Target, a DUF1330 domain-containing protein from Gammaproteobacteria: MKALMIIQASITDLEKFKAYSAKAPSVVQQFGGKYVCIRTESEQLEGDNDSRKIVISEWPSMDAARKFWHSHEYQEIKKLRKDAATINVYLVEKN

Starting antibody Fv, heavy-chain and light-chain variable domains: VH: QVQLQQSGPELVKPGASVKMSCKASGYTFPLYFMGWVKQRTGQGLEWIGEIFPLFDLVYYNEKFKDKATLTADKSSNTAYMQLSSLTSEDSAVYFCARLELDLEIAMEYWGQGTTVTVSS VL: DIELTQSPASLSASVGETVTITCRASGNIDGKLAWYQQKQGKSPQLLVYKASNLADGVPSRFSGSGSGTQYSLKINSLQPEDFGSYYCQHADVSSRLTFGGGTKLEIK

The two are predicted to dock like this:
């Protein structure tokens, strides 16, 4: 069963976040993830105005996504974005 | 194969704005930084800034912060640069180039350049 | 910010000669340096990345070397197609992308 990792992000320090952005795609790929729904912007259909960026990655399983998230490799690059963004990350199993 | 196709030459008047494009093909456009480089006739290369389309992040050389505006359209795989308040100092060839993070941010793929000529 | 100083600014040489172009960084860049060739009227082309790795399709007569703040591009046995301009470039995720001032290599 594949999984989706859903990120809602508001970046507050562009220079700090650059270091993270430069490394994150390769670590996602290293652990078998891939970014999906990346050719269009999200469209807000209801609710208060929300300008957060939505980024989605697909994983071979919930366990693969968790292995990525807790990996030494990801946890090191995650430090690069400390205090650089307000981020919500959700992990959900895909049918 | 990676290709970057830039828009054609522009002849513009002082004080106007110009917007040029860099259409990417052969790779997953939002996952790579796209850089922009200025070269005046007979002069060296000068970095303007870069955009990361996945997060819509833009970084400018401070010298160009009030001159250039970088945007991207992920649905058309196209990066844009707008130059404002043009003067003769803005007459140059402008290149887009993809940043290669695994090569310590070298630029292996370049557009062919867009020539901007500012004249009255 | 790192500044790159290339020397010489221009150089005349004959086909068959060996030339060396240098690039000095204002601080330690840990080999994060690229070299480009630009022929007149064309886009730059990557020659070397990470100080010493040749890009695909680049002839073996080109070589890059150096460490710390001192780097060089060597061209053995110059060919007619090697004349043009050469630029060094540095970047990493924490510092700005910057180019050296360029070296114009002319046929003697």
């Amino acid at each position: 069963m594949k999984a989706l990792m859903i990120i809602q992000a508001s970046i507050t320090d562009l220079e700090k976040f650059k270091a993270y952005s430069a490394k994150a795609p390769s670590v996602v790929q290293q652990f078998g993830g891939k970014y999906v729904c990346i050719r269009t912007e999200s469209e807000q259909l209801e609710g208060d105005n929300d300008s957060r960026k939505i980024v989605i990655s697909e994983w071979p399983s919930m366990d693969a996504a968790r292995k990525f998230w807790h990996s030494h490799e990801y946890q090191e690059i995650k430090k690069l974005r400390k205090d650089a963004a307000t981020i919500n990350v959700y992990l959900v199993e895909k049918n | 194969q990676v290709q970057l196709q830039q828009s054609g030459p522009e002849l513009v008047k002082p004080g106007a704005s110009v917007k040029m494009s860099c259409k990417a093909s052969g790779y997953t456009f939002p996952l790579y930084f796209m850089g922009w480089v200025k070269q005046r006739t007979g002069q060296g290369l000068e970095w303007i800034g870069e955009i990361f389309p996945l997060f819509d992040l833009v970084y400018y050389n401070e010298k160009f912060k009030d001159k250039a505006t970088l945007t991207a359209d992920k649905s058309s795989n196209t990066a844009y640069m707008q130059l404002s308040s043009l003067t003769s100092e803005d007459s140059a060839v402008y290149f887009c180039a993809r940043l290669e993070l695994d090569l310590e941010i070298a630029m292996e793929y370049w557009g062919q350049g867009t020539t901007v000529t500012v004249s009255s | 910010d790192i500044e790159l100083t290339q020397s010489p600014a221009s150089l005349s040489a004959s086909v068959g000669e060996t030339v060396t172009i240098t690039c000095r960084a204002s601080g330690n860049i840990d080999g994060k340096l690229a070299w480009y060739q630009q022929k007149q009227g064309k886009s730059p082309q990557l020659l070397v990345y990470k100080a010493s790795n040749l890009a695909d399709g680049v002839p073996s007569r080109f070589s890059g070397s150096g460490s710390g703040t001192q780097y060089s591009l060597k061209i053995n046995s110059l060919q007619p197609e090697d004349f043009g301009s050469y630029y060094c470039q540095h970047a990493d995720v924490s510092s700005r992308l910057t180019f050296g001032g360029g070296t114009k290599l002319e046929i003697k």

The site combines a helical stretch of the target, from Leu14 to Gln29, with strand residues Ile7, Ala9, Ile11, Lys53 and Val55 and loop residues Tyr35 and Ile38 to Glu41. Numbering is sequential along each chain and follows no antibody scheme. All structures and effects on binding here are computational predictions, not measurements. Each round is compared with the parent, the best design up to that point.

## Round 1: heavy-chain F52P/D56S

In CDR-H2, Phe52 packs against target Ser21, and Asp56 forms a salt bridge with target Lys53. The F52P/D56S pair is predicted to compromise affinity severely. No reliable pose emerges. Losing the ring, losing the charge or constraining the loop with proline could each be responsible.

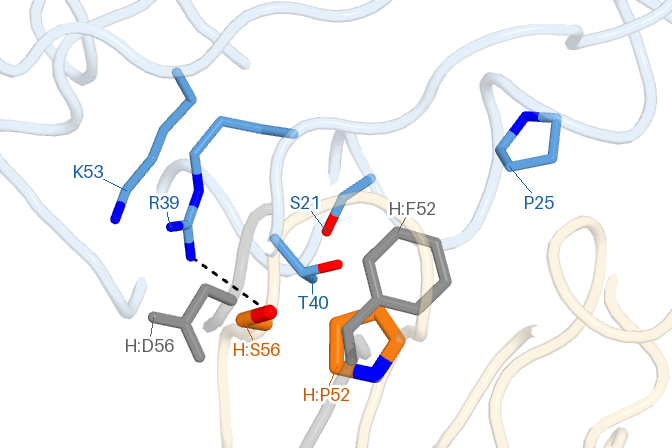
Heavy-chain F52P/D56S with target Ser21 and Lys53; old side chains are gray, new ones orange and target residues blue. Each close-up shows one of several predicted models, with close polar atoms joined by dashes; the discussion ignores those that don't recur across predictions.

## Round 2: heavy-chain T28W

Thr28 in CDR-H1 only grazes target Ile38. With T28W, predicted binding worsens sharply. The complex cannot be modelled with confidence. So slight an original contact explains little, though tryptophan may be too bulky for this edge of the site.

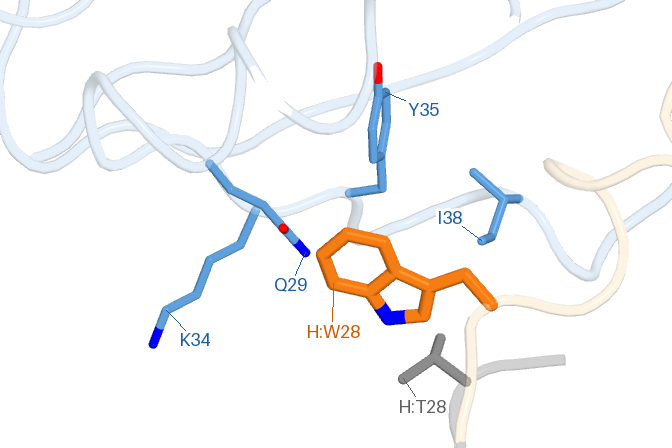
Heavy-chain T28W with target Gln29, Tyr35 and Ile38.

## Round 3: heavy-chain L31K

Leu31 in CDR-H1 rests against target Tyr35. Computed affinity following L31K turns out much lower. The variant has no dependable pose, perhaps because a flexible, charged lysine is a poor substitute for leucine against the aromatic ring.

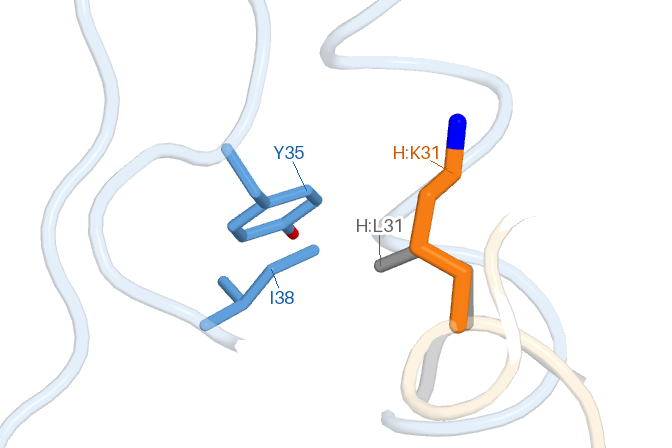
Heavy-chain L31K, laid onto the parent's pose, with target Tyr35 and Ile38.

## Round 4: heavy-chain P30M/light-chain V93Y

Heavy-chain Pro30 in CDR-H1 contacts target Ile38, while light-chain Val93 in CDR-L3 meets target Ala19 and Ala22. On this prediction, P30M/V93Y would make binding far weaker. The placement of the antibody becomes uncertain. Both replacements are larger and could crowd the interface, but their effects cannot be separated.

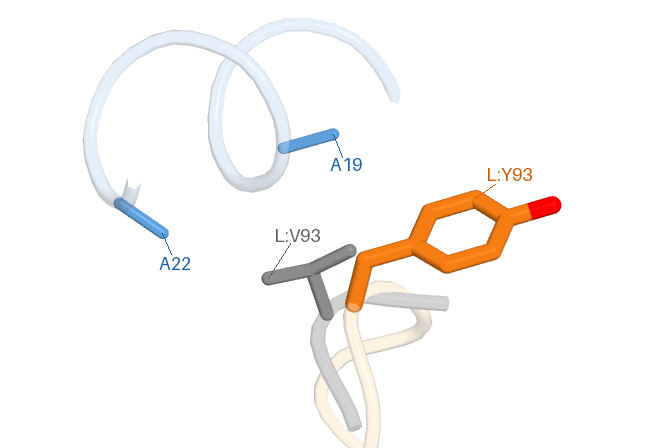
Light-chain V93Y, laid onto the parent's pose, with target Ala19 and Ala22.

## Round 5: heavy-chain F52Y

Phe52 lies against Ser21 on the target helix. The F52Y mutation largely spares predicted affinity, and the parent stays. Tyr52 keeps the Ser21 contact, although heavy-chain Phe33 loses target Ala22 and heavy-chain Leu54 loses target Tyr35. The retained ring probably does the same job, with no net benefit from the hydroxyl.

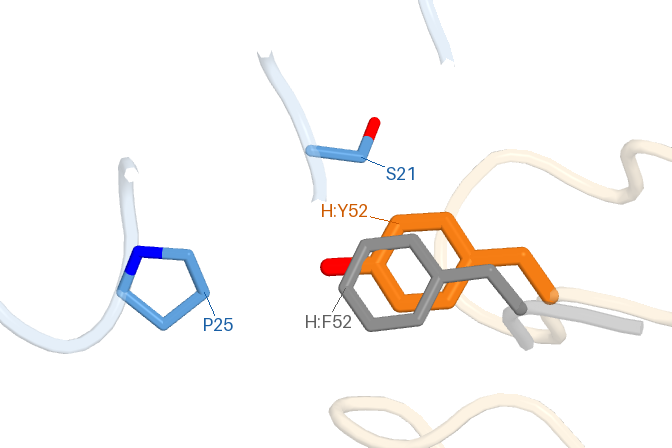
Heavy-chain F52Y with target Ser21 and Pro25.

## Round 6: heavy-chain L57I

Leu57 in CDR-H2 packs against target Ile11 and Phe17. With L57I, modelled binding worsens. Ile57 keeps Ile11 but trades Phe17 for target Leu14, and heavy-chain Tyr59 loses its hydrogen bond to the Leu14 backbone. Branching closer to the main chain seems to fit this hydrophobic patch less well.

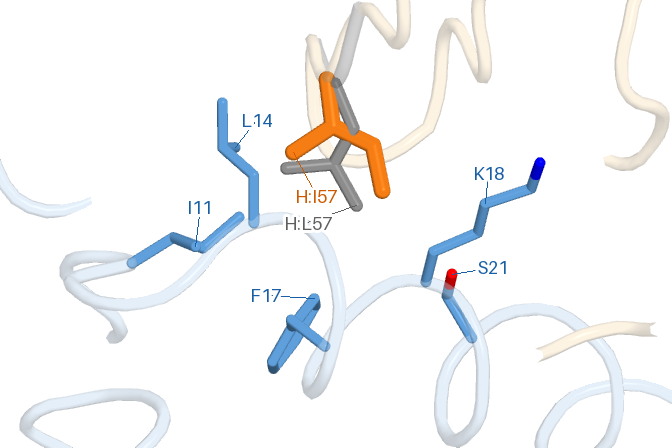
Heavy-chain L57I with target Ile11, Leu14 and Phe17.

## Round 7: heavy-chain F55Y

Phe55 in CDR-H2 touches target Phe17 and Val55. Predicted affinity following F55Y turns out higher, and this variant becomes the parent. Tyr55 keeps both partners and shows no new hydrogen bond, so the contacts do not explain the gain. The hydroxyl may suit a partly exposed edge of the patch.

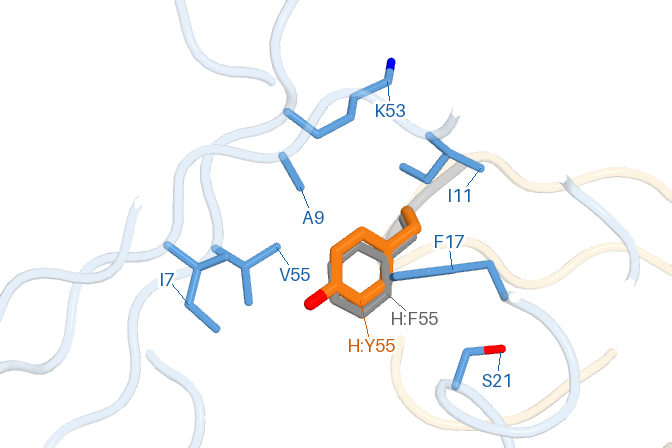
Heavy-chain F55Y with target Phe17, Val55 and nearby Ser21 and Lys53.

## Round 8: heavy-chain F52L

The ring of Phe52 contacts target Ser21. On this prediction, F52L would make binding much weaker. Leu52 still reaches Ser21, and heavy-chain Asn77 even gains a hydrogen bond to target Arg39. Since tyrosine is tolerated here, a flat ring may supply a fit or loop support that leucine cannot.

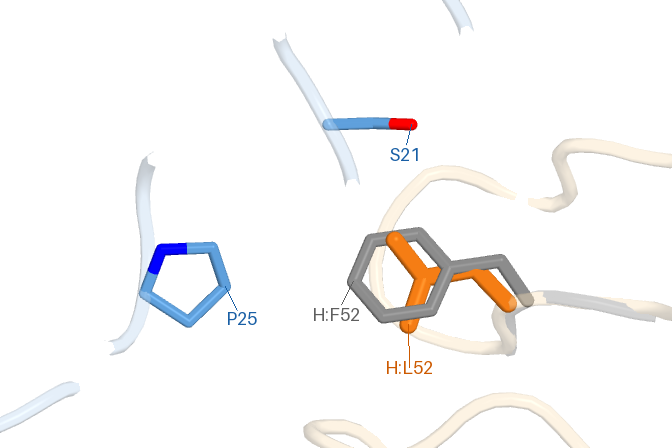
Heavy-chain F52L with target Ser21 and Pro25.

## Round 9: heavy-chain L54F

In the current parent, Leu54 of CDR-H2 packs against target Tyr35 and Val55. The L54F mutation heavily compromises predicted affinity. No convincing pose is found. Both side chains are hydrophobic, which suggests that shape matters here more than greasiness alone.

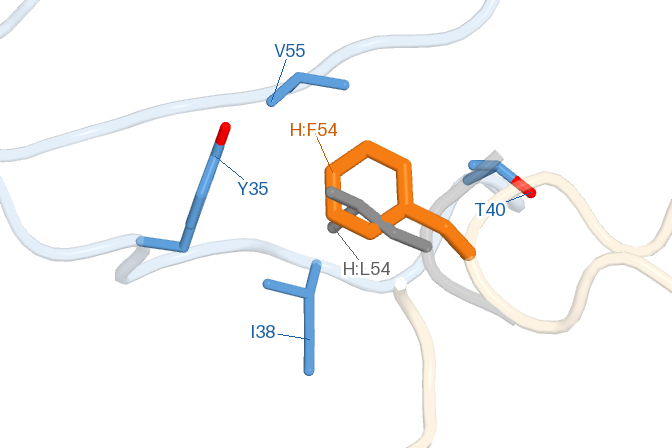
Heavy-chain L54F with target Tyr35, Ile38 and Val55.

## Round 10: heavy-chain E50W

Glu50 in CDR-H2 forms a salt bridge with target Lys18. With E50W, computed binding worsens drastically. The antibody has no well-defined placement. Tryptophan removes the lysine's charge partner and adds considerable bulk, and either change could account for the loss.

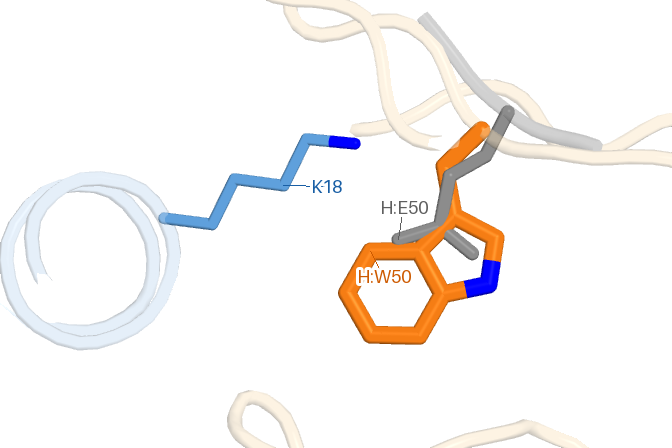
Heavy-chain E50W with target Lys18.

## Round 11: heavy-chain F33R

Phe33 in CDR-H1 covers target Lys18, Ser21 and Ala22. Predicted affinity following F33R turns out far lower. The pose shifts, and heavy-chain Tyr55 now touches Ser21. Arg33 packs against Ala22 and hydrogen-bonds to Ser21 and the Lys18 backbone, but it also brings a positive charge close to that lysine. Repulsion and lost ring packing probably outweigh the new bonds.

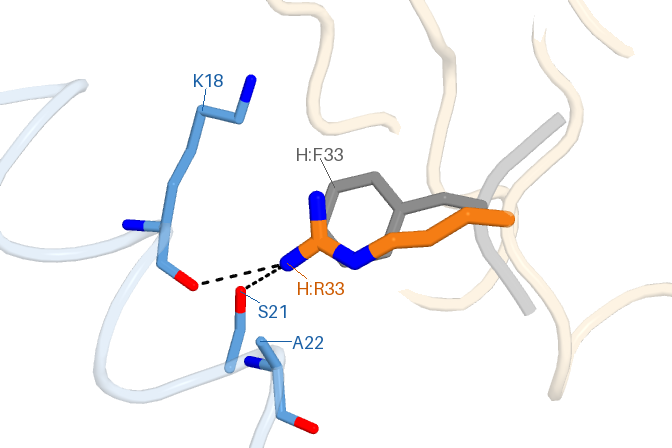
Heavy-chain F33R with target Lys18, Ser21 and Ala22.

## Round 12: heavy-chain L101T

Leu101 in CDR-H3 rests on target Ala22. On this prediction, L101T would make binding much stronger, and it joins F55Y in the parent. Thr101 keeps the packing and adds a hydrogen bond to the Ala22 backbone. Its methyl and hydroxyl groups likely suit a spot where a small side chain leaves the target's main chain accessible.

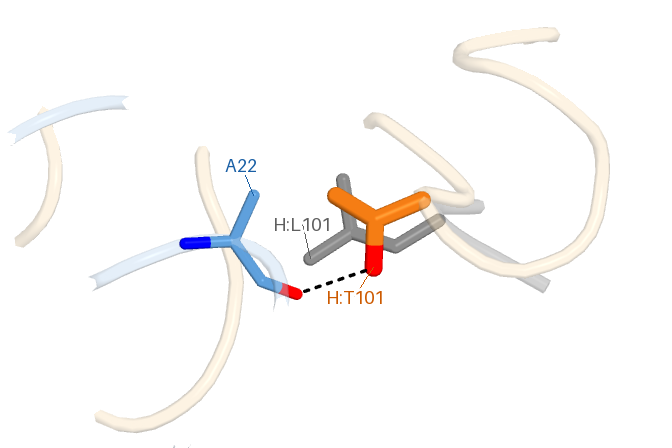
Heavy-chain L101T with target Ala22.

## Round 13: heavy-chain I105F/E108L

Neither Ile105 nor Glu108 in CDR-H3 touches the target consistently. The I105F/E108L pair boosts predicted affinity, and both mutations are carried forward. Phe105 now packs against target Lys18, while Leu108 still makes no steady contact. A ring along the lysine's hydrocarbon stem is a plausible benefit, but Leu108 could act through the loop, and neither is tested alone.

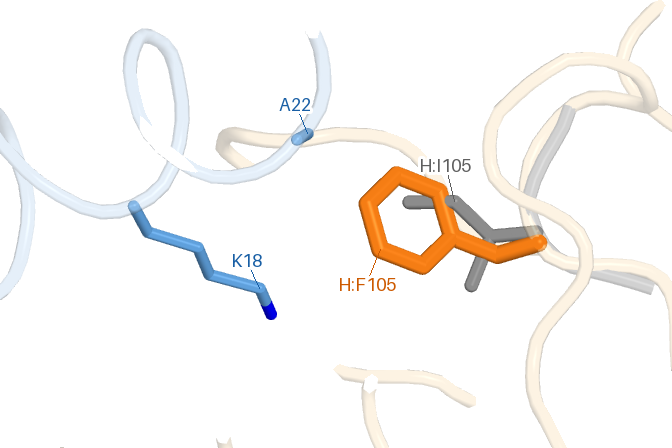
Heavy-chain I105F with target Lys18 and Ala22.

## Round 14: heavy-chain L54Y

Leu54 still contacts target Tyr35 and Val55. With L54Y, predicted binding worsens. Tyr54 keeps both partners, adds target Ile38 and Lys53, and makes a backbone hydrogen bond with Lys53. Heavy-chain Leu31 also reaches target Pro25. The richer contacts do not explain the decline, although, as with phenylalanine, accommodating a ring may carry a cost.

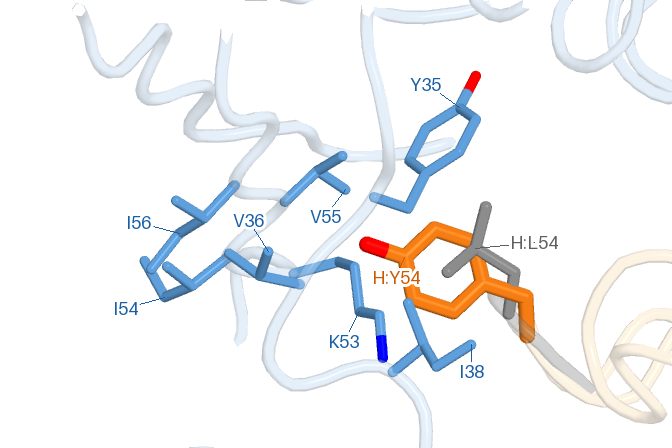
Heavy-chain L54Y with target Tyr35, Ile38, Lys53 and Val55.

## Round 15: heavy-chain L54I

The starting point is again Leu54 against target Tyr35 and Val55. Modelled affinity following L54I turns out lower. Ile54 retains both contacts and adds target Ile38. Because isoleucine matches leucine in size, bulk cannot explain all the losses here, and leucine's particular shape seems to be preferred.

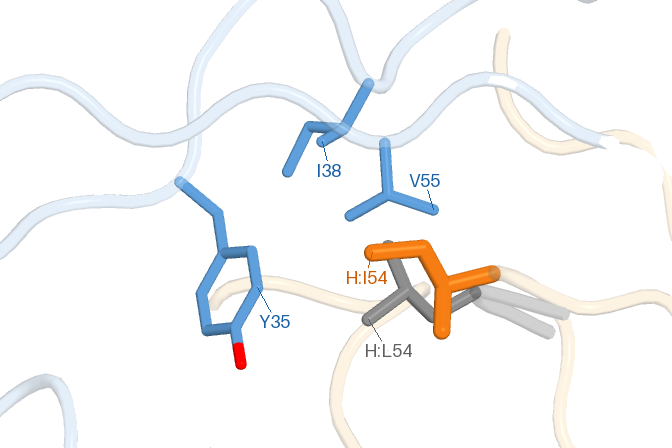
Heavy-chain L54I with target Tyr35, Ile38 and Val55.

## Round 16: heavy-chain E50Q/L57A

Glu50 pairs with target Lys18, and Leu57 packs against target Ile11 and Phe17. On this prediction, E50Q/L57A would make binding far weaker. No trustworthy pose results. Glutamine removes the charge and alanine removes most of a hydrophobic side chain, so either or both could be the cause.

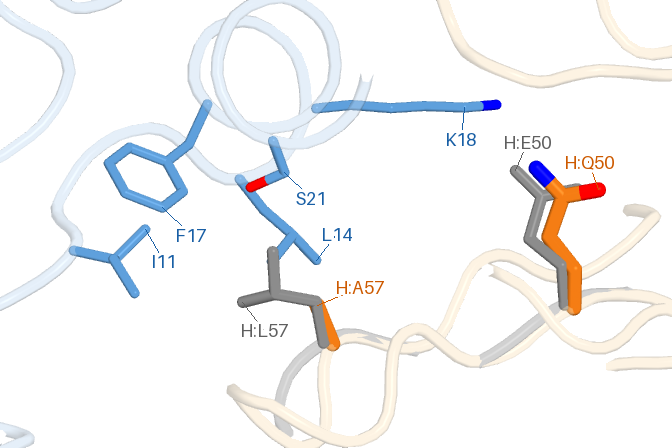
Heavy-chain E50Q/L57A, laid onto the parent's pose, with target Ile11, Phe17 and Lys18.

## Round 17: heavy-chain F33Y/Y55A

Phe33 lies across target Lys18, Ser21 and Ala22, and Tyr55 meets target Phe17 and Val55. The F33Y/Y55A pair is predicted to compromise affinity greatly. Tyr33 hydrogen-bonds to Ser21 but loses the earlier packing, while Ala55 merely brushes target Lys53. Lost packing at both positions is the likely reason, with the share of each unknown.

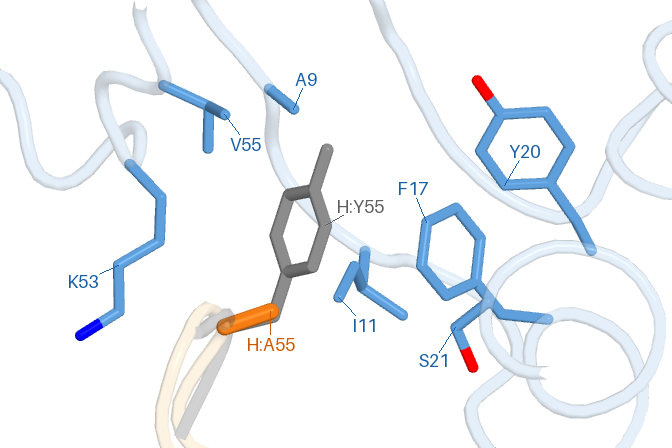
Heavy-chain Y55A with target Phe17, Lys53 and Val55.

## Round 18: heavy-chain P30E

Pro30 sits against target Ile38. With P30E, computed binding worsens. Glu30 keeps Ile38 and gains packing and a salt bridge with target Arg39, which also picks up hydrogen bonds from heavy-chain Asn77 and the backbone of heavy-chain Lys74. These gains leave the result unexplained, though proline's rigidity may help hold CDR-H1 in shape.

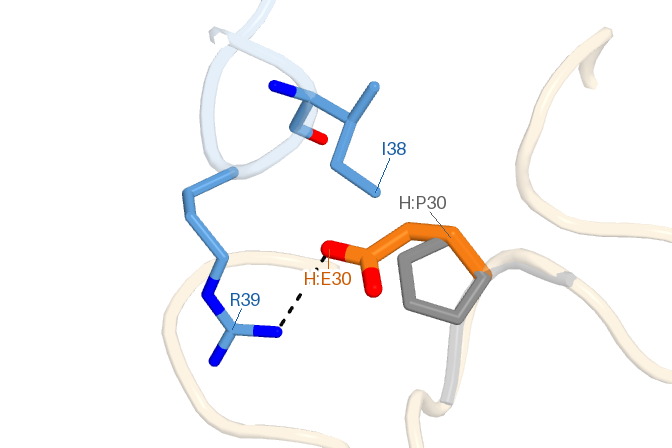
Heavy-chain P30E with target Ile38 and Arg39.

## The resulting design

The best design overall is the parent from round 13, carrying heavy-chain F55Y/L101T/I105F/E108L with the light chain unchanged. Its interface is modelled with confidence, and it is predicted to bind far better than the starting antibody.

Final sequence: VH: QVQLQQSGPELVKPGASVKMSCKASGYTFPLYFMGWVKQRTGQGLEWIGEIFPLYDLVYYNEKFKDKATLTADKSSNTAYMQLSSLTSEDSAVYFCARLETDLEFAMLYWGQGTTVTVSS VL: DIELTQSPASLSASVGETVTITCRASGNIDGKLAWYQQKQGKSPQLLVYKASNLADGVPSRFSGSGSGTQYSLKINSLQPEDFGSYYCQHADVSSRLTFGGGTKLEIK

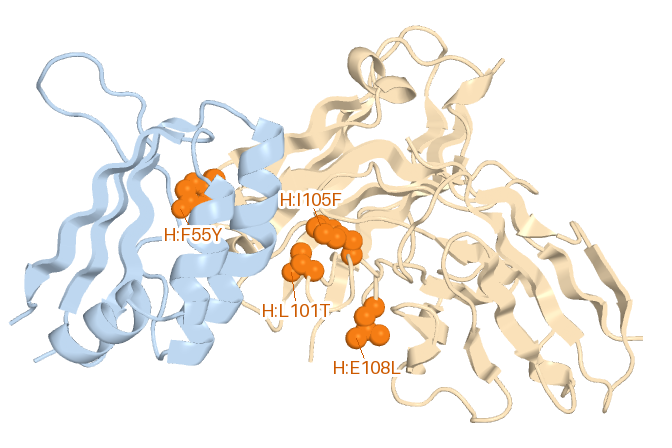
The whole final complex, with the target pale blue, the antibody pale orange and side chains that differ from the start as orange spheres.

## What this target wants

Along the target helix, the predictions favor an acid and aromatic rings around Lys18, supplied by heavy-chain Glu50, Phe33, Tyr59 and Phe105, the last supported only as part of a pair. Target Ser21 suits phenylalanine or tyrosine at heavy-chain position 52. Target Ala22 suits a small side chain that can both pack and hydrogen-bond to its backbone, and heavy-chain Thr101 gives the largest predicted gain.

The hydrophobic surface of target Ile11, Phe17, Tyr35 and Val55 favors leucine at heavy-chain positions 31, 54 and 57 and tyrosine at 55. Heavy-chain Pro30 is preferred against target Ile38. Heavy-chain framework residues Lys74 and Ser75 engage target Arg39, Lys74 also pairs with target Glu41, and light-chain Val93 touches target Ala19, though none of these three is tested alone.

The predictions argue against positive charge at heavy-chain positions 31 and 33, tryptophan at 28 or 50, loss of the ring at 52, aromatics at 54, and isoleucine at 54 or 57. Extra contacts alone are a poor guide, since several variants gain hydrogen bonds or a salt bridge and are still predicted to bind more weakly.